The target is lipoate--protein ligase from Thermogladius calderae.

Target sequence: MRIGVYEHKARKGLIRVSLKIVEGVIEEATITGDFFIYPEDALFELESTLRGTKASWAEVSSKLDEFFSRGVELAGSTPEDFKTALKKALVEAGVHGEA

Starting binder sequence: GREEYLRINRDLREAQARQFAKRGVDIRSKEAVKRAGVSILEELESGELKSDAFRNWLDYNRGPGKPLSKEVIENLGDIFAEEYMIVREKEEQQ

Modelled complex:
């Protein structure tokens, strides 16, 4: 079991990511911070999508790109802020940040 | 989790509305909403205002016990104002 927690300081505020990785797969993902996302359920859909995803930047980045293509509204953060936060959380969990 | 996140956001919006009403804030003005939000956050940090709704949101999203610097207060004021306007627009369309 590996845990990666990263608190990314974006321009307006922070994004905190917590990942639990078991046998190379994300078992849990929690994302909080100085942002609002609309519709509000979209955040949990993202967390749910990440659950079961291979713990690699290539796979996670693909899921994030797909998620943000749905036209969710963000206040306080950008899709790039989320991508950076997740990439660094993977590194903290011992996953190298290669594509 | 989801239920807690949704409850915390709802409680924050309700607390903002109560504070804006008390202060006579022109809620059609994003700038006025932002200035009020900054004042509320300053009063929370100084202890002049106590609000479980604002404190719970901060604890959930930023972690408990994080101090609010002037820069953070200004940025959160912007973020809260942006969200307030988004939510108002969506409610008016329904």
């Amino acid at each position: 079991m590996r845990i990666g927690v990263y608190e990314h300081k974006a321009r307006k505020g922070l994004i905190r990511v917590s990942l639990k990785i078991v046998e190379g797969v994300i078992e849990e993902a929690t994302i909080t911070g100085d942002f609002f996302i609309y519709p509000e359920d979209a955040l949990f859909e993202l967390e749910s999508t990440l659950r079961g995803t291979k713990a690699s930047w290539a796979e996670v980045s693909s899921k994030l790109d797909e998620f943000f293509s749905r036209g969710v509204e963000l206040a306080g953060s950008t899709p790039e802020d989320f991508k950076t936060a997740l990439k660094k959380a993977l590194v903290e969990a011992g996953v190298h940040g290669e594509a | 989790g989801r239920e807690e996140y949704l409850r915390i956001n709802r409680d924050l919006r309700e607390a903002q509305a109560r504070q804006f009403a008390k202060r006579g804030v022109d809620i059609r003005s994003k700038e006025a909403v932002k200035r009020a939000g900054v004042s509320i956050l300053e009063e929370l940090e100084s202890g002049e205002l106590k609000s479980d709704a604002f404190r719970n949101w901060l604890d959930y999203n930023r972690g408990p016990g994080k101090p609010l610097s002037k820069e953070v207060i200004e940025n959160l004021g912007d973020i809260f104002a942006e969200e307030y306007m988004i939510v108002r627009e969506k409610e008016e369309q329904q």

All structures and binding effects described here are computed predictions, and none has been measured.

The first variant introduces Y5F and N75Y into the starting binder, the initial reference. Tyr5 contacts the target's Leu43 and Phe44, and Asn75 hydrogen-bonds to the backbone of its Lys12. The predicted consequence is weakened binding. Phe5 retains only Leu43, while Tyr75 trades Lys12 for the target's Gly13, Asp34 and Ser77. Either lost contact could be responsible.

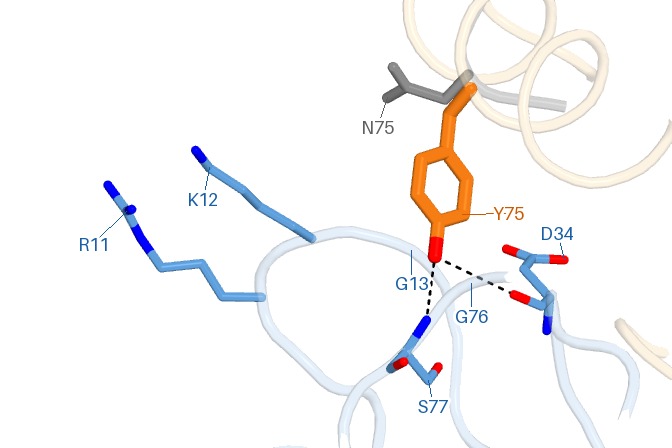
N75Y near target Lys12, Gly13, Asp34 and Ser77, with the old side chain gray, the new one orange and target residues blue. Dashes in these pictures mark polar contacts in a single prediction; a bond that most other predictions lack is treated as absent in the text.

R62F and F80L replace an arginine salt-bridged to the target's Asp34 and a phenylalanine resting against its Phe36. Judged against the reference, the modelled hold on the target is far looser. The binder cannot be placed reliably, so its new contacts are unknown, but losing both a charge pair and an aromatic contact is a plausible cause.

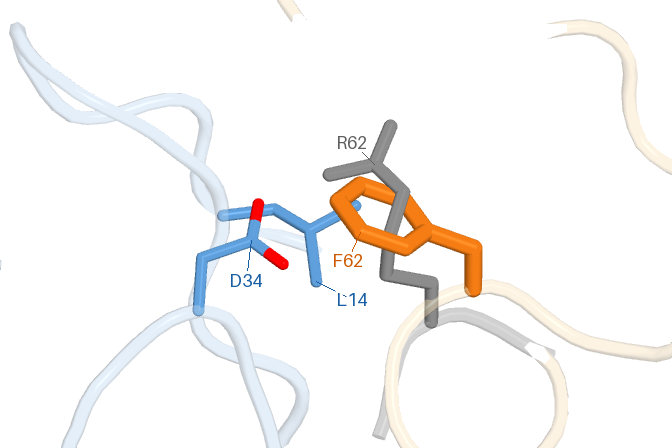
R62F, overlaid on the reference pose, near target Leu14 and Asp34.

R62Y alters the same arginine, together with E83P in helix 4, where Glu83 touches target Phe36. The pair is likely a major setback. Again, no reliable binding position emerges. Tyrosine cannot supply the positive charge, and proline may disrupt the helix.

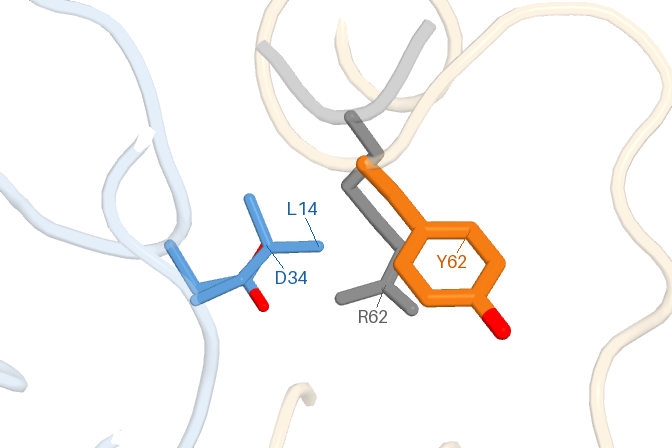
R62Y, overlaid on the reference pose, near target Leu14 and Asp34.

The next variant combines Y5F, at the contact with target Leu43 and Phe44, and R62V, at the salt bridge to Asp34. It shows much poorer predicted binding. Phe5 again loses Phe44, and Val62 only grazes Asp34, probably because it is short and uncharged.

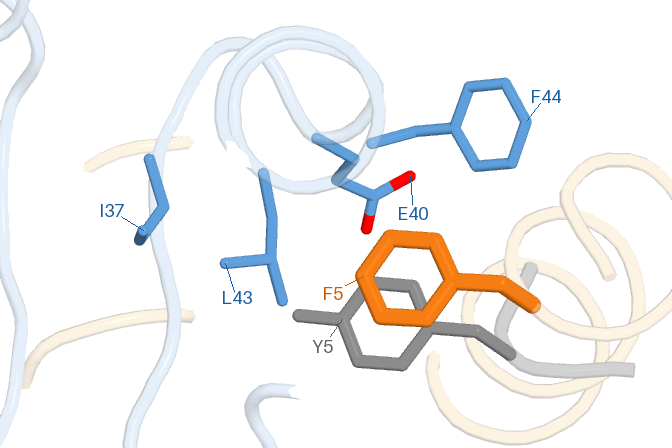
Y5F near target Ile37, Glu40, Leu43 and Phe44.

Q16M changes a residue with no persistent target contact, and E83Q neutralizes the glutamate beside target Phe36. With both in place, the binder is expected to bind about as before, and the reference is retained. Met16 makes no lasting contact either, while Gln83 still meets Phe36, suggesting that position 83 does not need a negative charge.

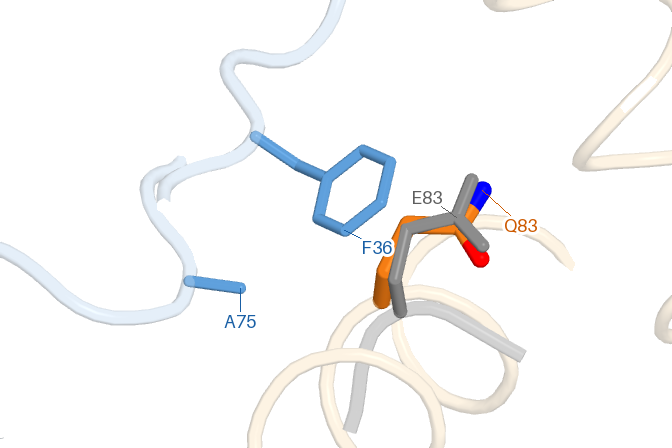
E83Q near target Phe36 and Ala75.

R62A and L76V shorten side chains that both contact the target's Asp34. The resulting complex is likely looser than the reference complex. Ala62 touches Asp34 without a salt bridge, and Val76 loses steady contact with the target. The binder's Leu12 and Trp57 also leave target Phe36, so the cost may extend beyond the substituted sites.

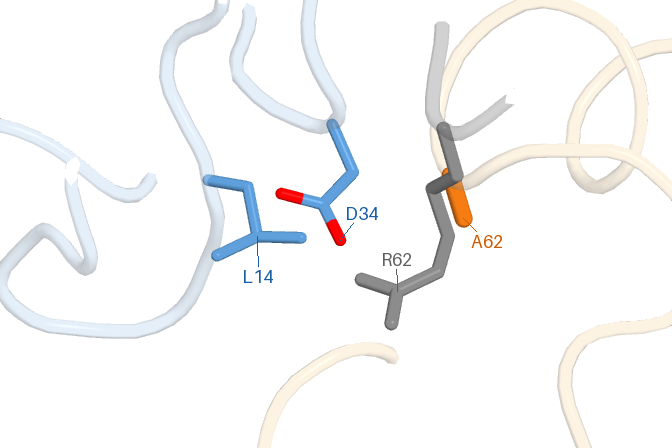
R62A near target Leu14 and Asp34.

E82T and E83Q replace glutamates lying against the target's Ala75 and Phe36, respectively. The predicted consequence is essentially preserved binding, and neither is carried forward. Both contacts persist, and Gln83 adds a hydrogen bond to target Glu40. This gain may be offset by the loss of the backbone-to-backbone bond between binder Asn61 and target Gly33.

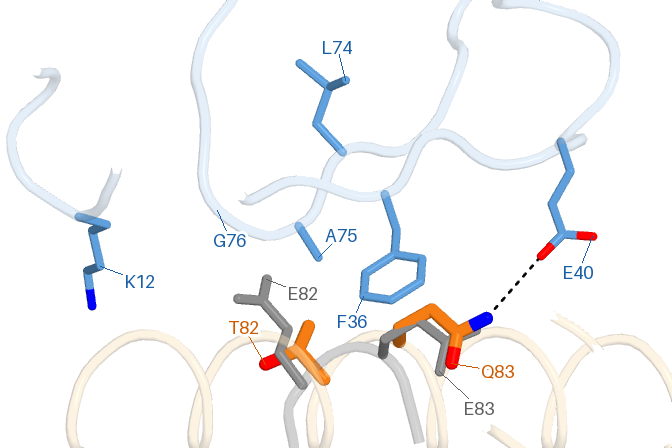
E82T and E83Q near target Phe36, Glu40 and Ala75.

L6Y enlarges a leucine touching target Glu40, and R62L replaces the salt-bridge partner of Asp34. Against the reference, the computed hold is far looser. Tyr6 extends to the target's Asp41 and Phe44, but binder Arg2 loses its salt bridge to Asp41, and Leu62 meets Asp34 without a complementary charge. Added nonpolar contact apparently cannot replace these charge pairs.

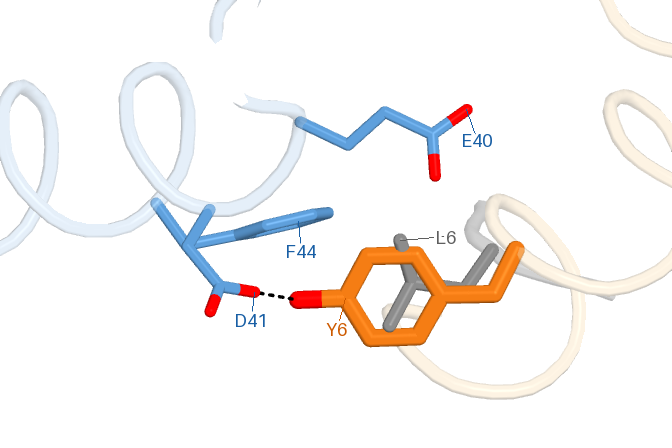
L6Y near target Glu40, Asp41 and Phe44.

N75W and E83V change the asparagine bonded to the backbone of target Lys12 and the glutamate beside Phe36. Together they are likely a large setback. Trp75 lies along the target's Arg11, Lys12 and Gly13 without that hydrogen bond, and Val83 keeps Phe36. Binder Leu12 and Trp57 lose Phe36, which suggests that the new side chains shift the fit.

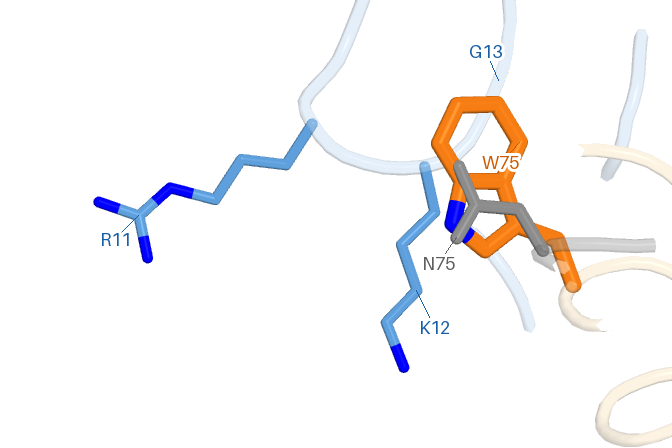
N75W near target Arg11, Lys12 and Gly13.

R2M replaces the arginine that pairs with target Asp41 and touches Phe44, while L76R replaces the leucine against Asp34. The variant shows poorer predicted binding. Met2 keeps Phe44 but loses the salt bridge, and Arg76 only brushes the target's Asp34 and Phe35. A positive charge near Asp34 seems insufficient unless it is positioned to pair.

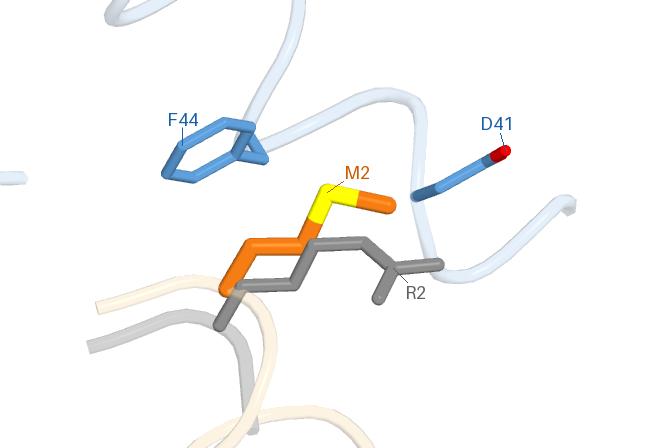
R2M near target Asp41 and Phe44.

N9V replaces an asparagine that touches target Phe36 and hydrogen-bonds to Glu40. N61Q lengthens another, which bonds to the backbone of target Gly33. The binder is now predicted to bind more tightly, and this variant becomes the reference. Val9 has only marginal contact with Glu40, whereas Gln61 keeps the Gly33 bonds and adds backbone hydrogen bonding with the target's Thr32 and Phe35. The longer amide is the more plausible source of the gain, although the substitutions are not tested separately.

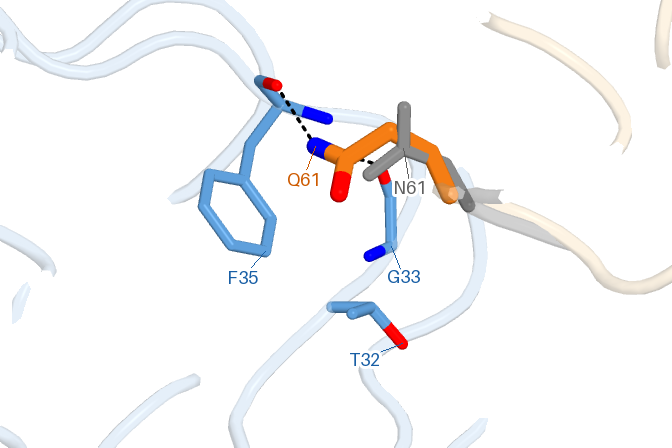
N61Q near target Thr32, Gly33 and Phe35.

V9N restores asparagine where valine skims target Glu40, and E83H replaces the glutamate beside Phe36. The complex is likely tighter than with the reference, and both substitutions are carried forward. Asn9 rests against Glu40, while His83 contacts the target's Phe36 and Tyr38 and hydrogen-bonds to the latter. A polar ring may suit this aromatic patch. Binder Asp78 also gains a salt bridge to target Lys12, which could contribute.

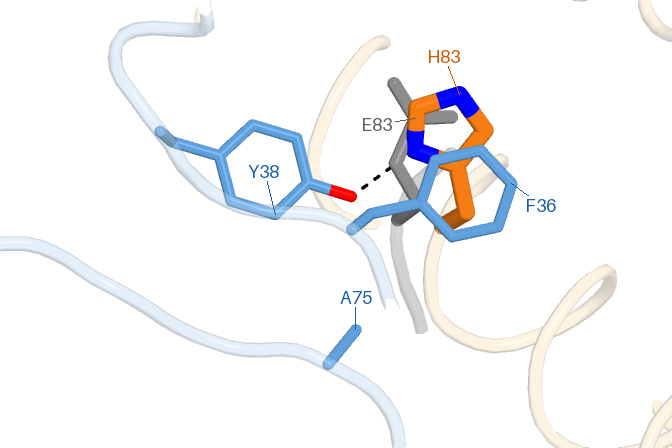
E83H near target Phe36, Tyr38 and Ala75.

Q61N shortens the residue bonded to the backbone of target Gly33, and H83Q removes the ring contacting Phe36 and Tyr38. The predicted consequence is greatly weakened binding. Asn61 lacks the backbone-to-backbone bond with Gly33, and Gln83 loses Tyr38. The result supports the value of Gln61 and His83 as a pair without apportioning it.

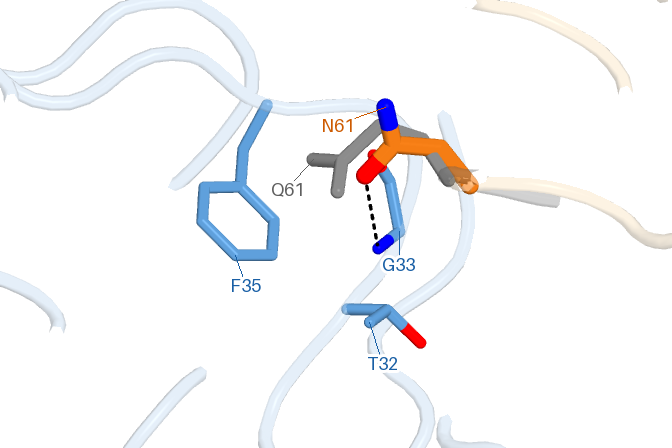
Q61N near target Thr32, Gly33 and Phe35.

D78R and F80D replace the aspartate paired with target Lys12 and the phenylalanine against Phe36. Relative to the reference, the modelled hold is far looser. Arg78 places a positive charge beside Lys12, and Asp80 scarcely reaches Phe36. Repulsion and lost aromatic packing probably both contribute.

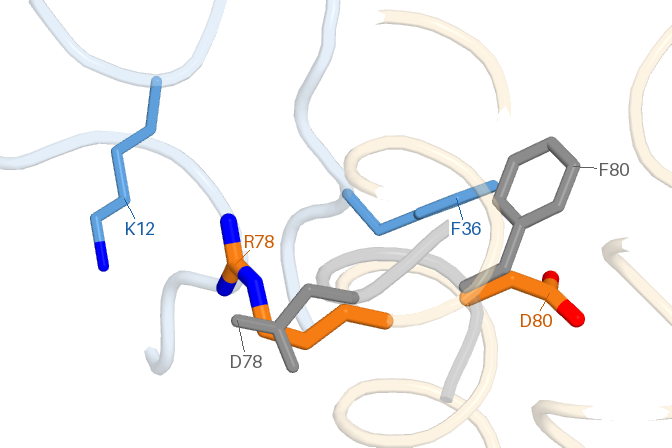
D78R and F80D near target Lys12 and Phe36.

N9Y replaces the asparagine against target Glu40, and K30R changes a lysine with no persistent target contact. The pair is likely an improvement and becomes the reference. Tyr9 spans Glu40 and Phe36, while Arg30 also lacks steady contact. The added ring against Phe36 is therefore the more probable cause, and the gain comes despite a lost salt bridge between binder Arg13 and target Glu40.

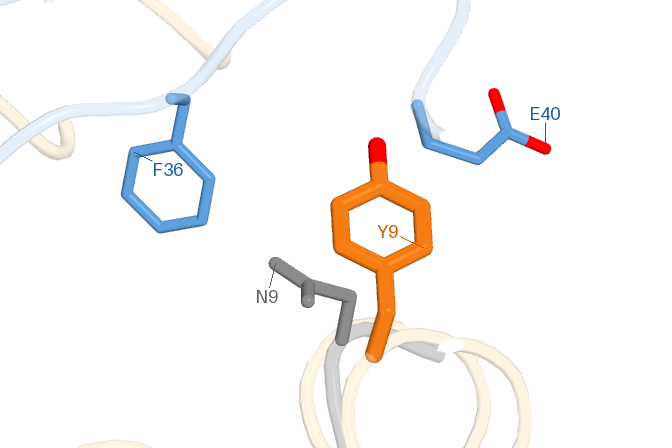
N9Y near target Phe36 and Glu40.

Q61L replaces the glutamine hydrogen-bonded to the target's Thr32, Gly33 and Phe35. K90N replaces a lysine that lies against target Tyr38 and pairs with Glu73. The variant shows much poorer predicted binding. Leu61 makes only faint contact with Gly33 and Phe35, probably because its side chain cannot hydrogen-bond. Asn90 keeps Tyr38 but exchanges the salt bridge for a hydrogen bond, which may add to the loss.

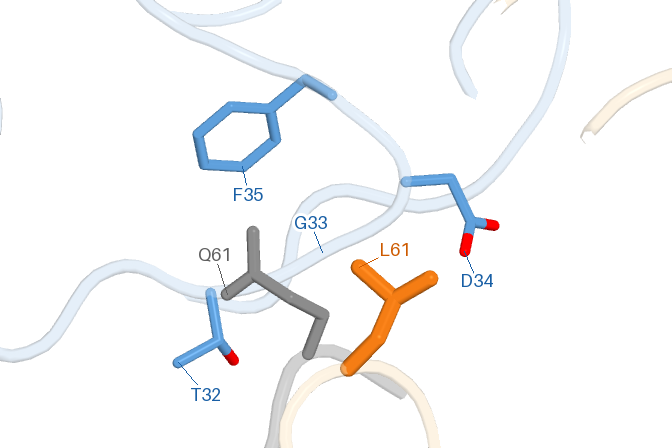
Q61L near target Thr32, Gly33, Asp34 and Phe35.

The best design overall carries N9Y, K30R, N61Q and E83H. Its interface is modelled with confidence, and it is predicted to bind far better than the starting binder.

Final binder sequence: GREEYLRIYRDLREAQARQFAKRGVDIRSREAVKRAGVSILEELESGELKSDAFRNWLDYQRGPGKPLSKEVIENLGDIFAEHYMIVREKEEQQ

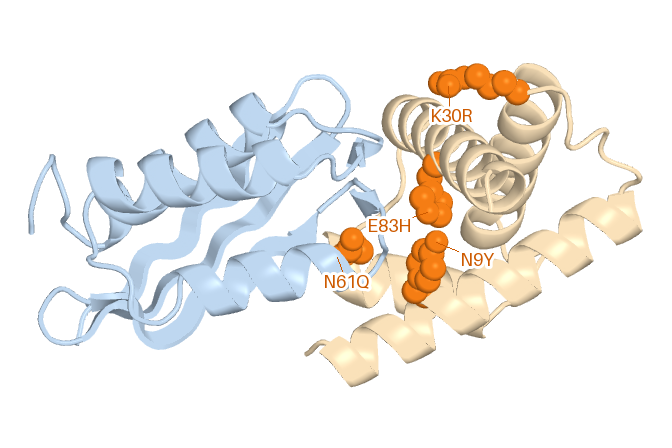
The final complex, with the target pale blue, the binder pale orange and side chains that differ from the start as orange spheres.

Because the substitutions come in pairs, each positional preference is an inference. The predictions favor aromatic and nonpolar cover for the target's Phe36, supplied by binder Tyr9, Leu12, Trp57, Ile79, Phe80 and His83. The hydrogen bond from His83 to Tyr38 is absent from the final model, so the ring may matter more than that bond. Along the target's backbone from Thr32 to Phe35, the favored partner is glutamine at binder position 61, rather than asparagine or leucine.

The predictions also favor complementary charges: binder Arg62 with target Asp34, Arg2 with Asp41, Asp78 with Lys12, and Lys90 with Glu73. Arg62 has the most consistent support, since every variant replacing it is predicted to bind less well. Tyr5 and Leu76 also appear worth keeping in the binder, whereas positions 16 and 82 tolerate the substitutions tried. The changes to avoid are an uncharged residue at 62, a bulky aromatic at 75, a positive charge at 78, a smaller or acidic residue at 80, and proline at 83.